Designing a minibinder for a rice GRF-type domain

How can a small helical protein cover a surface where greasy and charged side chains lie side by side? This site, on a GRF-type domain-containing protein from Oryza (rice), poses that problem along a helix and its neighboring strands and loops. Burying nonpolar surface is generally favorable, but stripping water from a charge is costly unless a partner replaces it. All structures and outcomes here are computed predictions, and none is an assay measurement.

Target sequence, possibly one domain of the protein: MASSQSDGSSSYSQHSSRSSIPYRVGPFDYQPAVMCDCRVKAARWISWSPDNPSRRYFKCRNAREGGCGFYAWYDGPTTTFIREVLNDLRDAVWSARREKEGLVLAIQEERM

Starting binder, 85 residues, and the initial running best: MNKKLRKARRRALHILRKYKGTPVSDELISALENGLEMLEDIVENGSPEKVEDDAAEVLNKVLRFLYQYYGVSEEAEEAEEEAEQ

Structure prediction before any mutation:
Amino acid sequence: MASSQSDGSSSYSQHSSRSSIPYRVGPFDYQPAVMCDCRVKAARWISWSPDNPSRRYFKCRNAREGGCGFYAWYDGPTTTFIREVLNDLRDAVWSARREKEGLVLAIQEERM
Amino acid sequence: MNKKLRKARRRALHILRKYKGTPVSDELISALENGLEMLEDIVENGSPEKVEDDAAEVLNKVLRFLYQYYGVSEEAEEAEEEAEQ
């Protein structure tokens, strides 16, 4: 249960203001539903592999817990050229996030 | 293939590398995320023959943001790039 409410710092405000478009639809927020072999709504994920960047696919929601092997692509194949650009932007996003956290990582580097 | 897309990609990566290590704000992250989201939309909803031109436009939009974010003259960076050849 939540303890007493702390005064909202800027970070709480940032969360509720949505300064950017949400990164992704939740894996179950898509329509229409696609059912896996377990007869439950399959999760829809986004691949970021080099061969299939930004390519959405369905997988059994319980795959890590002994579900079924359901797996199907939602999007068609990405062209080679645009694949490189998508990978570059993805890498830039992750690099920027890591650089923003860089002070924490620098302190933790003592343990490496 | 698409010369405009190659130039935009090279220039954007150059700026990001040149200013690596400067403090990163949420504005930078949001701009990169918006660019990525626009590319995802192009792949999802665009036609194959237009996708490269549309991608170049997205990268040029990101590049223009990077110039303003880092306080860099677009003309000066282009002149530096040409002089290096």

1. Q: How does I29F/N34H, in binder helix 2, compare with the start? A: It ranks lower. I29 lies against target A96, R97 and K100, while N34 has no steady partner. The variant cannot be placed reliably on the target. A rigid ring may fit poorly at 29, but either substitution could be responsible.

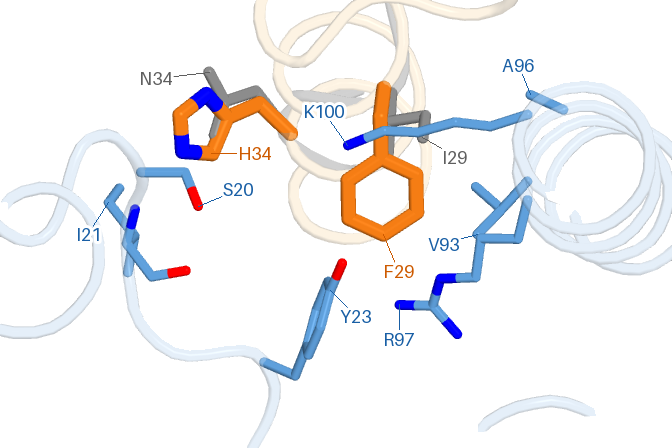
I29F/N34H overlaid on the earlier pose near target A96, R97 and K100, with old side chains gray, new ones orange and target residues blue. The close-ups each come from a single predicted structure, whose polar contacts are dashed; only those that persist from model to model count as bonds in the text.

2. Q: What does L39W do in helix 2? A: The modelled interaction gets weaker. L39 nestles against target V85 and L86, whereas the tryptophan variant has no dependable placement. The large ring probably overfills a space suited to leucine.

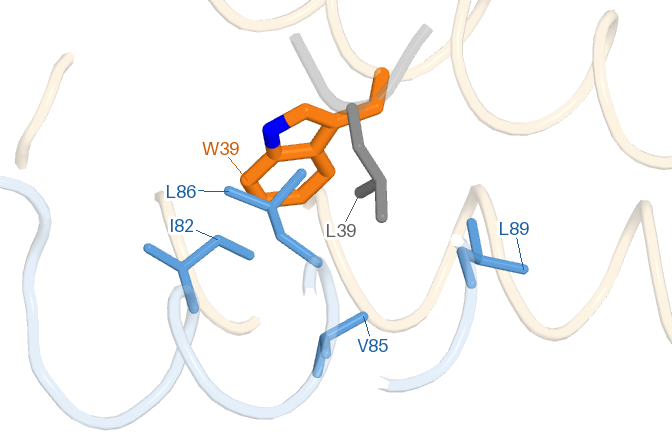
L39W overlaid on the earlier pose, beside target I82, V85, L86 and L89.

3. Q: How does L16S/E33I fare, in helices 1 and 2? A: It is a predicted loss. L16 grazes target A92, and E33 touches target V93 and forms a salt bridge with R97. The variant's position is uncertain. Isoleucine cannot make that bridge and serine offers less nonpolar surface, so either could contribute.

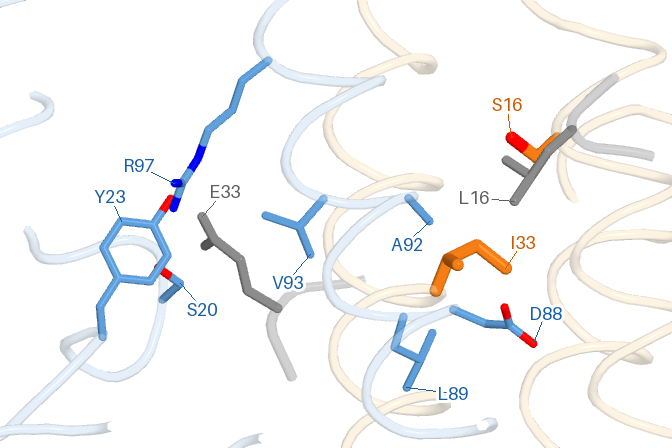
L16S/E33I overlaid on the earlier pose, near target A92, V93 and R97.

4. Q: What follows from E40I in helix 2? A: The variant ranks higher and becomes the running best. Glutamate and isoleucine both rest on target W48 and S54. With the partners unchanged, the likely benefit is avoiding a partly buried charge beside the tryptophan ring.

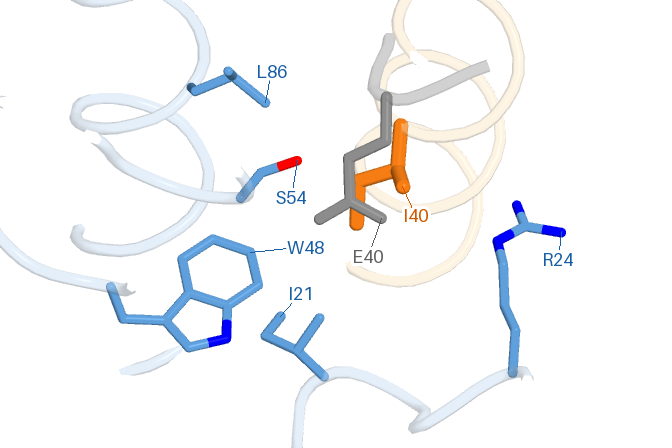
E40I with target W48, S54 and L86.

5. Q: What does E44Q do, one turn farther along? A: It brings a predicted gain and joins E40I in the running best. E44 forms a salt bridge with target R56. Q44 gives that up but stays against R56 and hydrogen-bonds to the backbone of target S54, which may suit a neutral amide better. Binder R9 and V43 also pick up target F81 and L86, respectively, while binder L59 leaves L89.

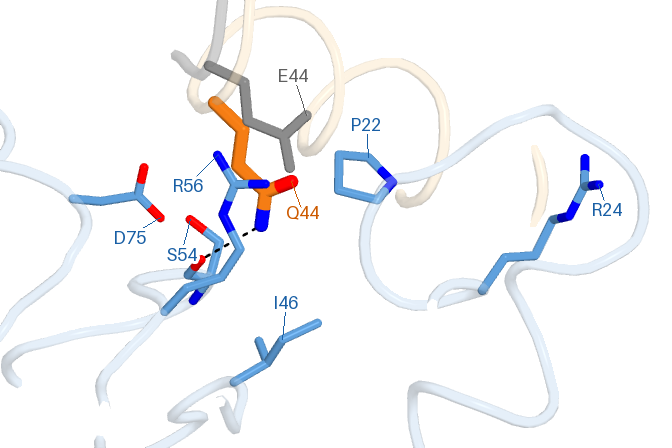
E44Q with target I46, S54 and R56.

6. Q: How does T22D fare in the loop after helix 1? A: The ranking holds about level, so T22 stays. Both side chains only brush target E99, probably too lightly for the added charge to matter. Binder M1 also loses touch with target F81.

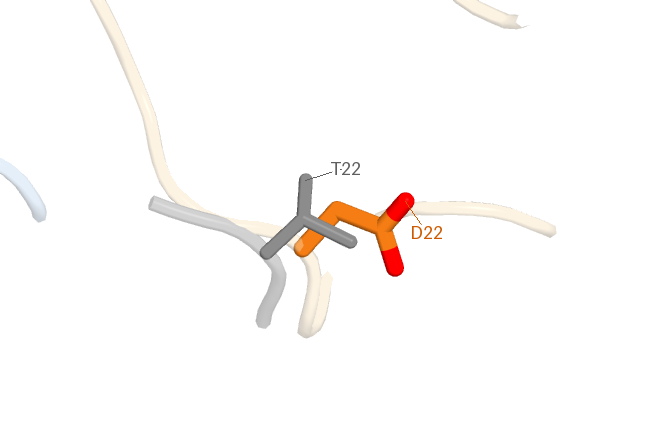
T22D, with no target residue near enough to draw.

7. Q: What comes of V24W/Q44I, in that loop and helix 2? A: The variant ranks lower. W24 keeps valine's contacts with target E99 and K100 but trades A96 for L103. I44 still touches target R56 but loses the hydrogen bond to S54. Elsewhere, binder E37 and D41 gain hydrogen bonds, while binder R6, I40 and E52 lose packing. The missing S54 bond may matter, though neither substitution is tested alone.

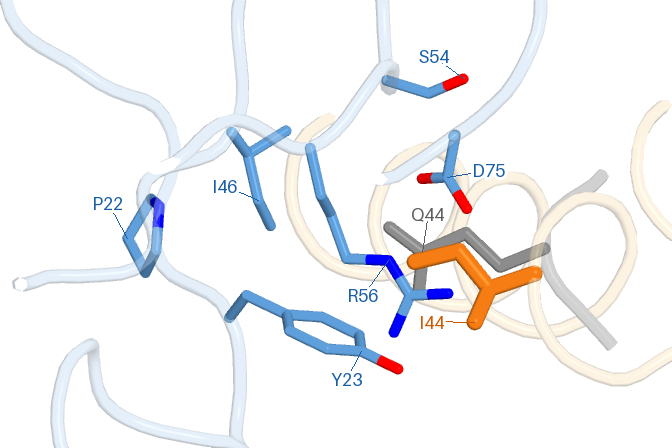
Q44I with target I46, S54 and R56.

8. Q: How does M1K/L13H compare, at the N-terminus and in helix 1? A: Predicted binding is essentially unchanged, and neither substitution is kept. K1 drops methionine's contact with target F81. H13 lies against target D88 as leucine does and adds a hydrogen bond to it. The effects may cancel, or both may be small.

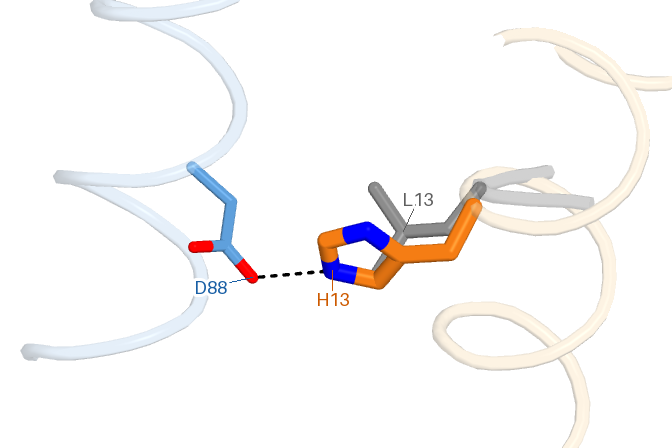
L13H beside target D88.

9. Q: What does A55N do in helix 3? A: The modelled interaction gets much weaker. A55 only skims target I82, yet with asparagine no reliable complex emerges. So slight a contact does not explain this; a larger polar group may crowd the interface or disturb the binder's own helices.

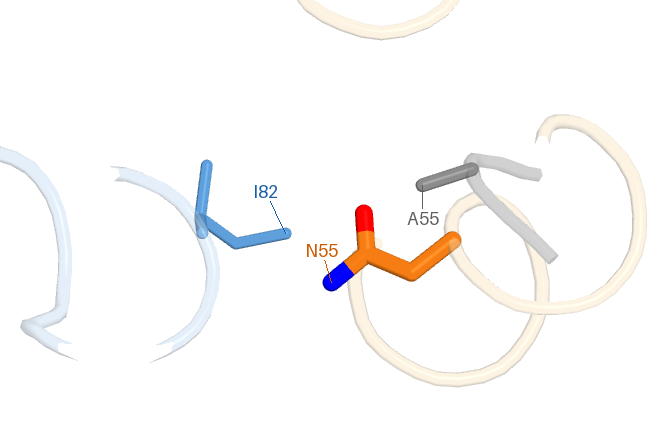
A55N overlaid on the earlier pose, beside target I82.

10. Q: How does L36K fare in the middle of helix 2? A: It ranks lower. Lysine keeps leucine's partners, target W48, L89 and R90. Binder L39, V51 and L59 even gain contacts, though V43 loses target L86. The likely cost is a positive charge placed among nonpolar groups and near an arginine.

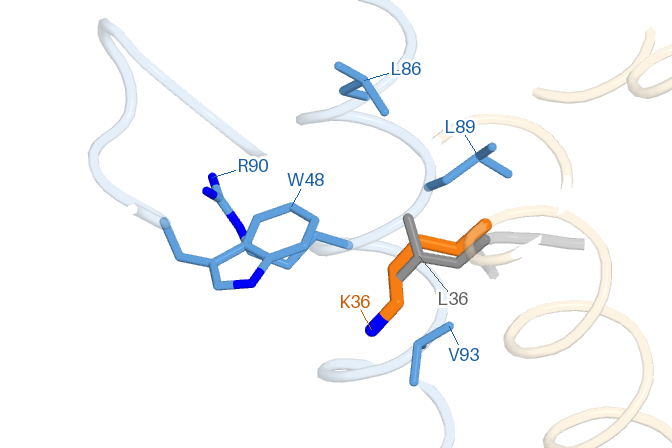
L36K with target W48, L89 and R90.

11. Q: What follows from L39K, one turn away? A: It is a large predicted loss. Leucine's packing against target V85 and L86 gives way to an uncertain placement, and neither residue could offset a buried charge. Taken with L39W, this suggests that both size and nonpolar character matter here.

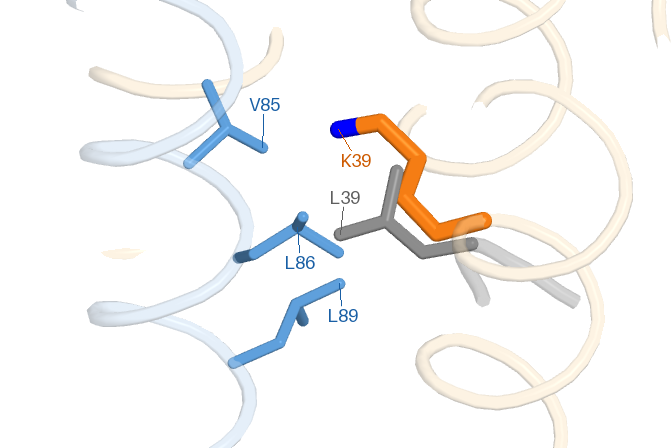
L39K with target V85, L86 and L89.

12. Q: What does M38K do at the neighboring position? A: The ranking hardly moves, and M38 remains. Neither side chain contacts the target steadily, so the new charge can probably stay in water.

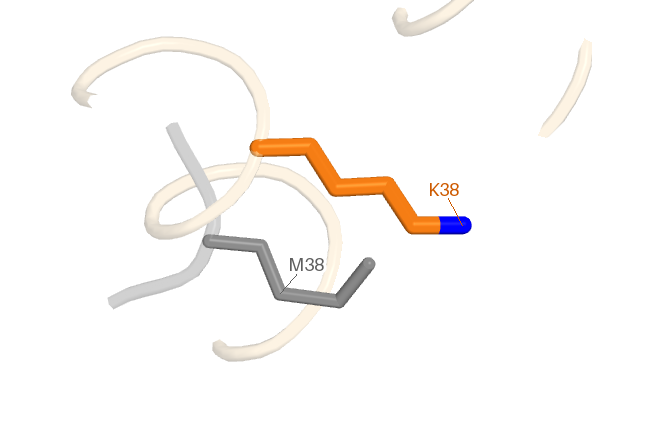
M38K, with no target residue within drawing range.

13. Q: How does I29M compare, early in helix 2? A: It is a predicted tie and is not kept. Methionine retains target A96, R97 and K100 and adds V93, while binder L32 loses A92 and binder E33 loses V93. A flexible nonpolar chain seems to redistribute the packing without improving it.

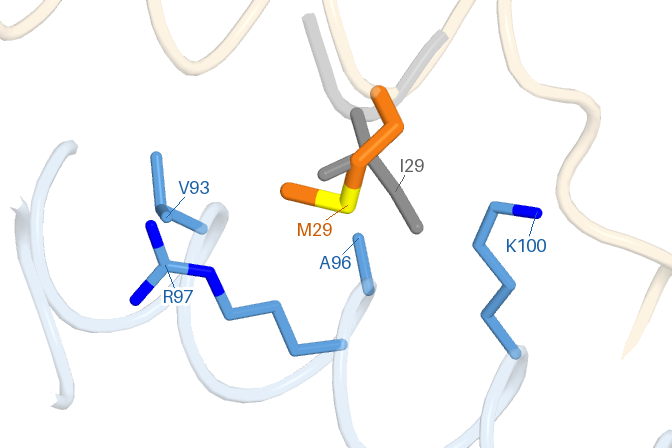
I29M with target V93, A96, R97 and K100.

14. Q: What comes of D26Q near the start of helix 2? A: The modelled interaction stays about as strong, so D26 is retained. Its salt bridge with target K100 dwindles to a glancing touch with glutamine. Water may compete for this pair well enough that it contributes little.

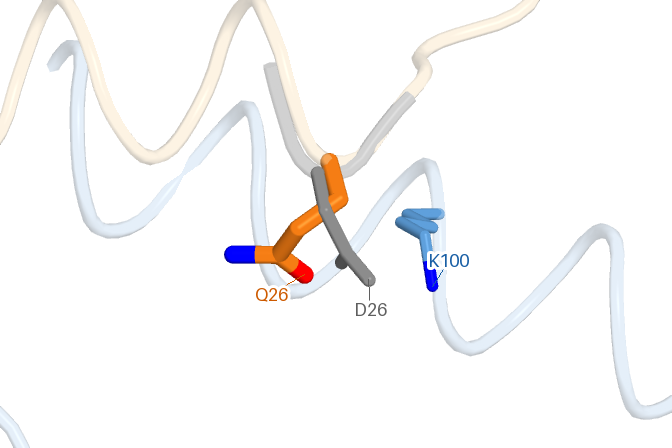
D26Q beside target K100.

15. Q: How does E52D fare in helix 3? A: It ranks about the same and is not carried forward. E52 leans on target I82, which the shorter aspartate scarcely reaches. That packing appears dispensable.

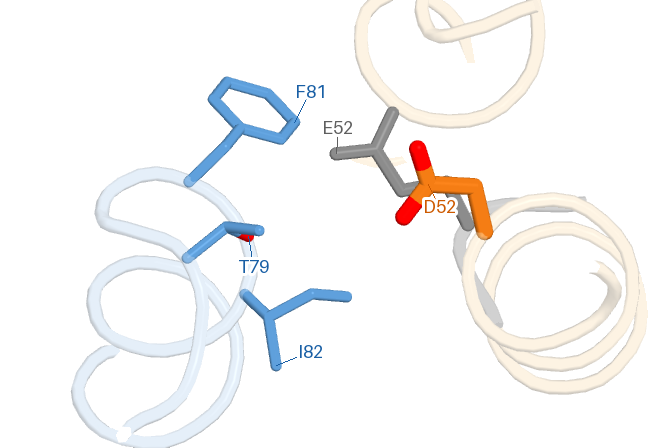
E52D with target T79, F81 and I82.

16. Q: What does L32D do in helix 2? A: The variant ranks far lower. L32 covers target A92 and V93, and the aspartate variant has no trustworthy placement. A short, charged side chain probably both forfeits the packing and resists burial.

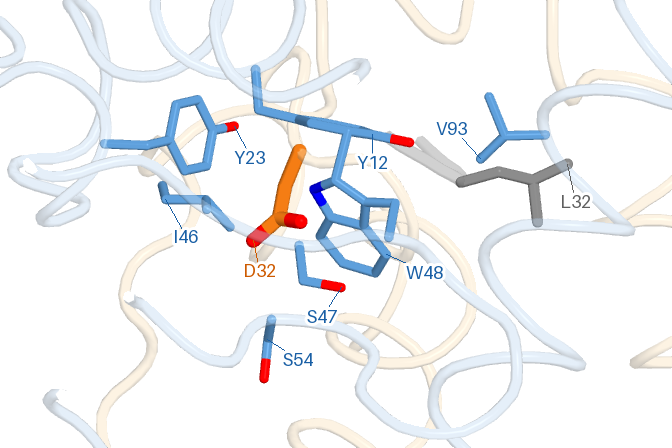
L32D overlaid on the earlier pose, with target residues including Y23, W48 and V93.

17. Q: What follows from I40T/E81A, in helices 2 and 4? A: The modelled interaction gets stronger, and this becomes the running best. I40 touches target Y23, W48 and S54, while T40 keeps only S54. Binder position 81 has no steady target contact before or after. The contacts do not explain the gain, and neither substitution can be credited alone.

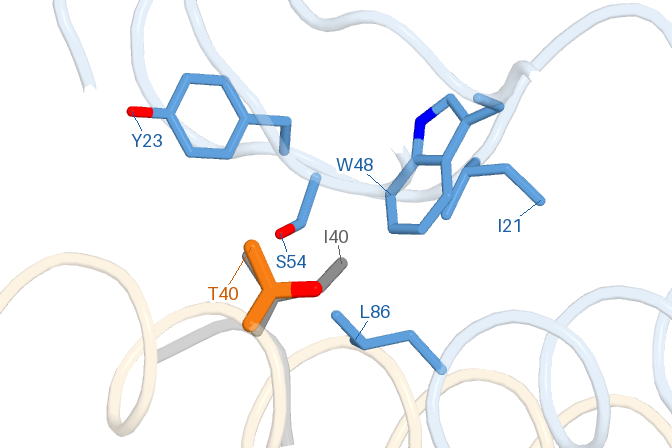
I40T with target Y23, W48 and S54.

The best design overall carries E40T/E44Q/E81A relative to the start. It ranks far higher, and its interface is predicted with confidence.

Final sequence: MNKKLRKARRRALHILRKYKGTPVSDELISALENGLEMLTDIVQNGSPEKVEDDAAEVLNKVLRFLYQYYGVSEEAEEAEAEAEQ

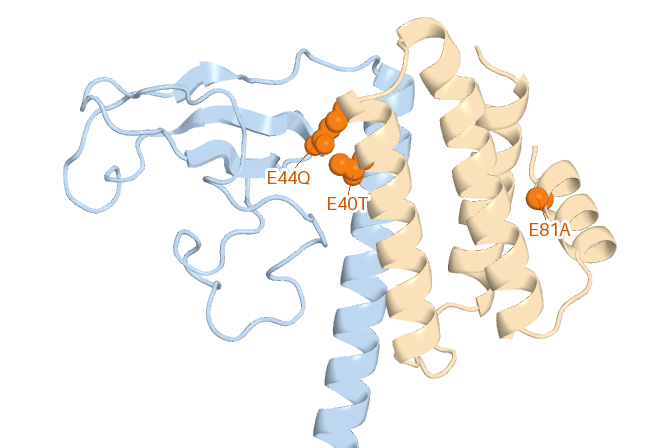
The final complex, with the target pale blue, the binder pale orange and side chains that differ from the start as orange spheres.

The predictions favor a nonpolar strip along binder helix 2, with leucine at 32 against target A92, at 36 against W48 and L89, and at 39 against V85 and L86. Isoleucine or methionine suits 29, beside target A96. Binder L5, V43, V51 and L59 extend the packing over target F81, I82, V85 and L86, although they are never varied.

Near target S54, the predictions favor uncharged side chains: isoleucine over glutamate at 40, with threonine preferred when accompanied by E81A, and glutamine at 44 to bond with the target backbone. Salt bridges border the packing, including binder R9 with target E84 and D88, K20 with E99, E33 with R97 and E37 with R24, but none of these is tested alone. Binder positions 22, 26, 38 and 52 tolerate the substitutions tried. The changes to avoid, by these predictions, are a charge at 32, 36 or 39, a bulky ring at 39, and asparagine in place of the small A55.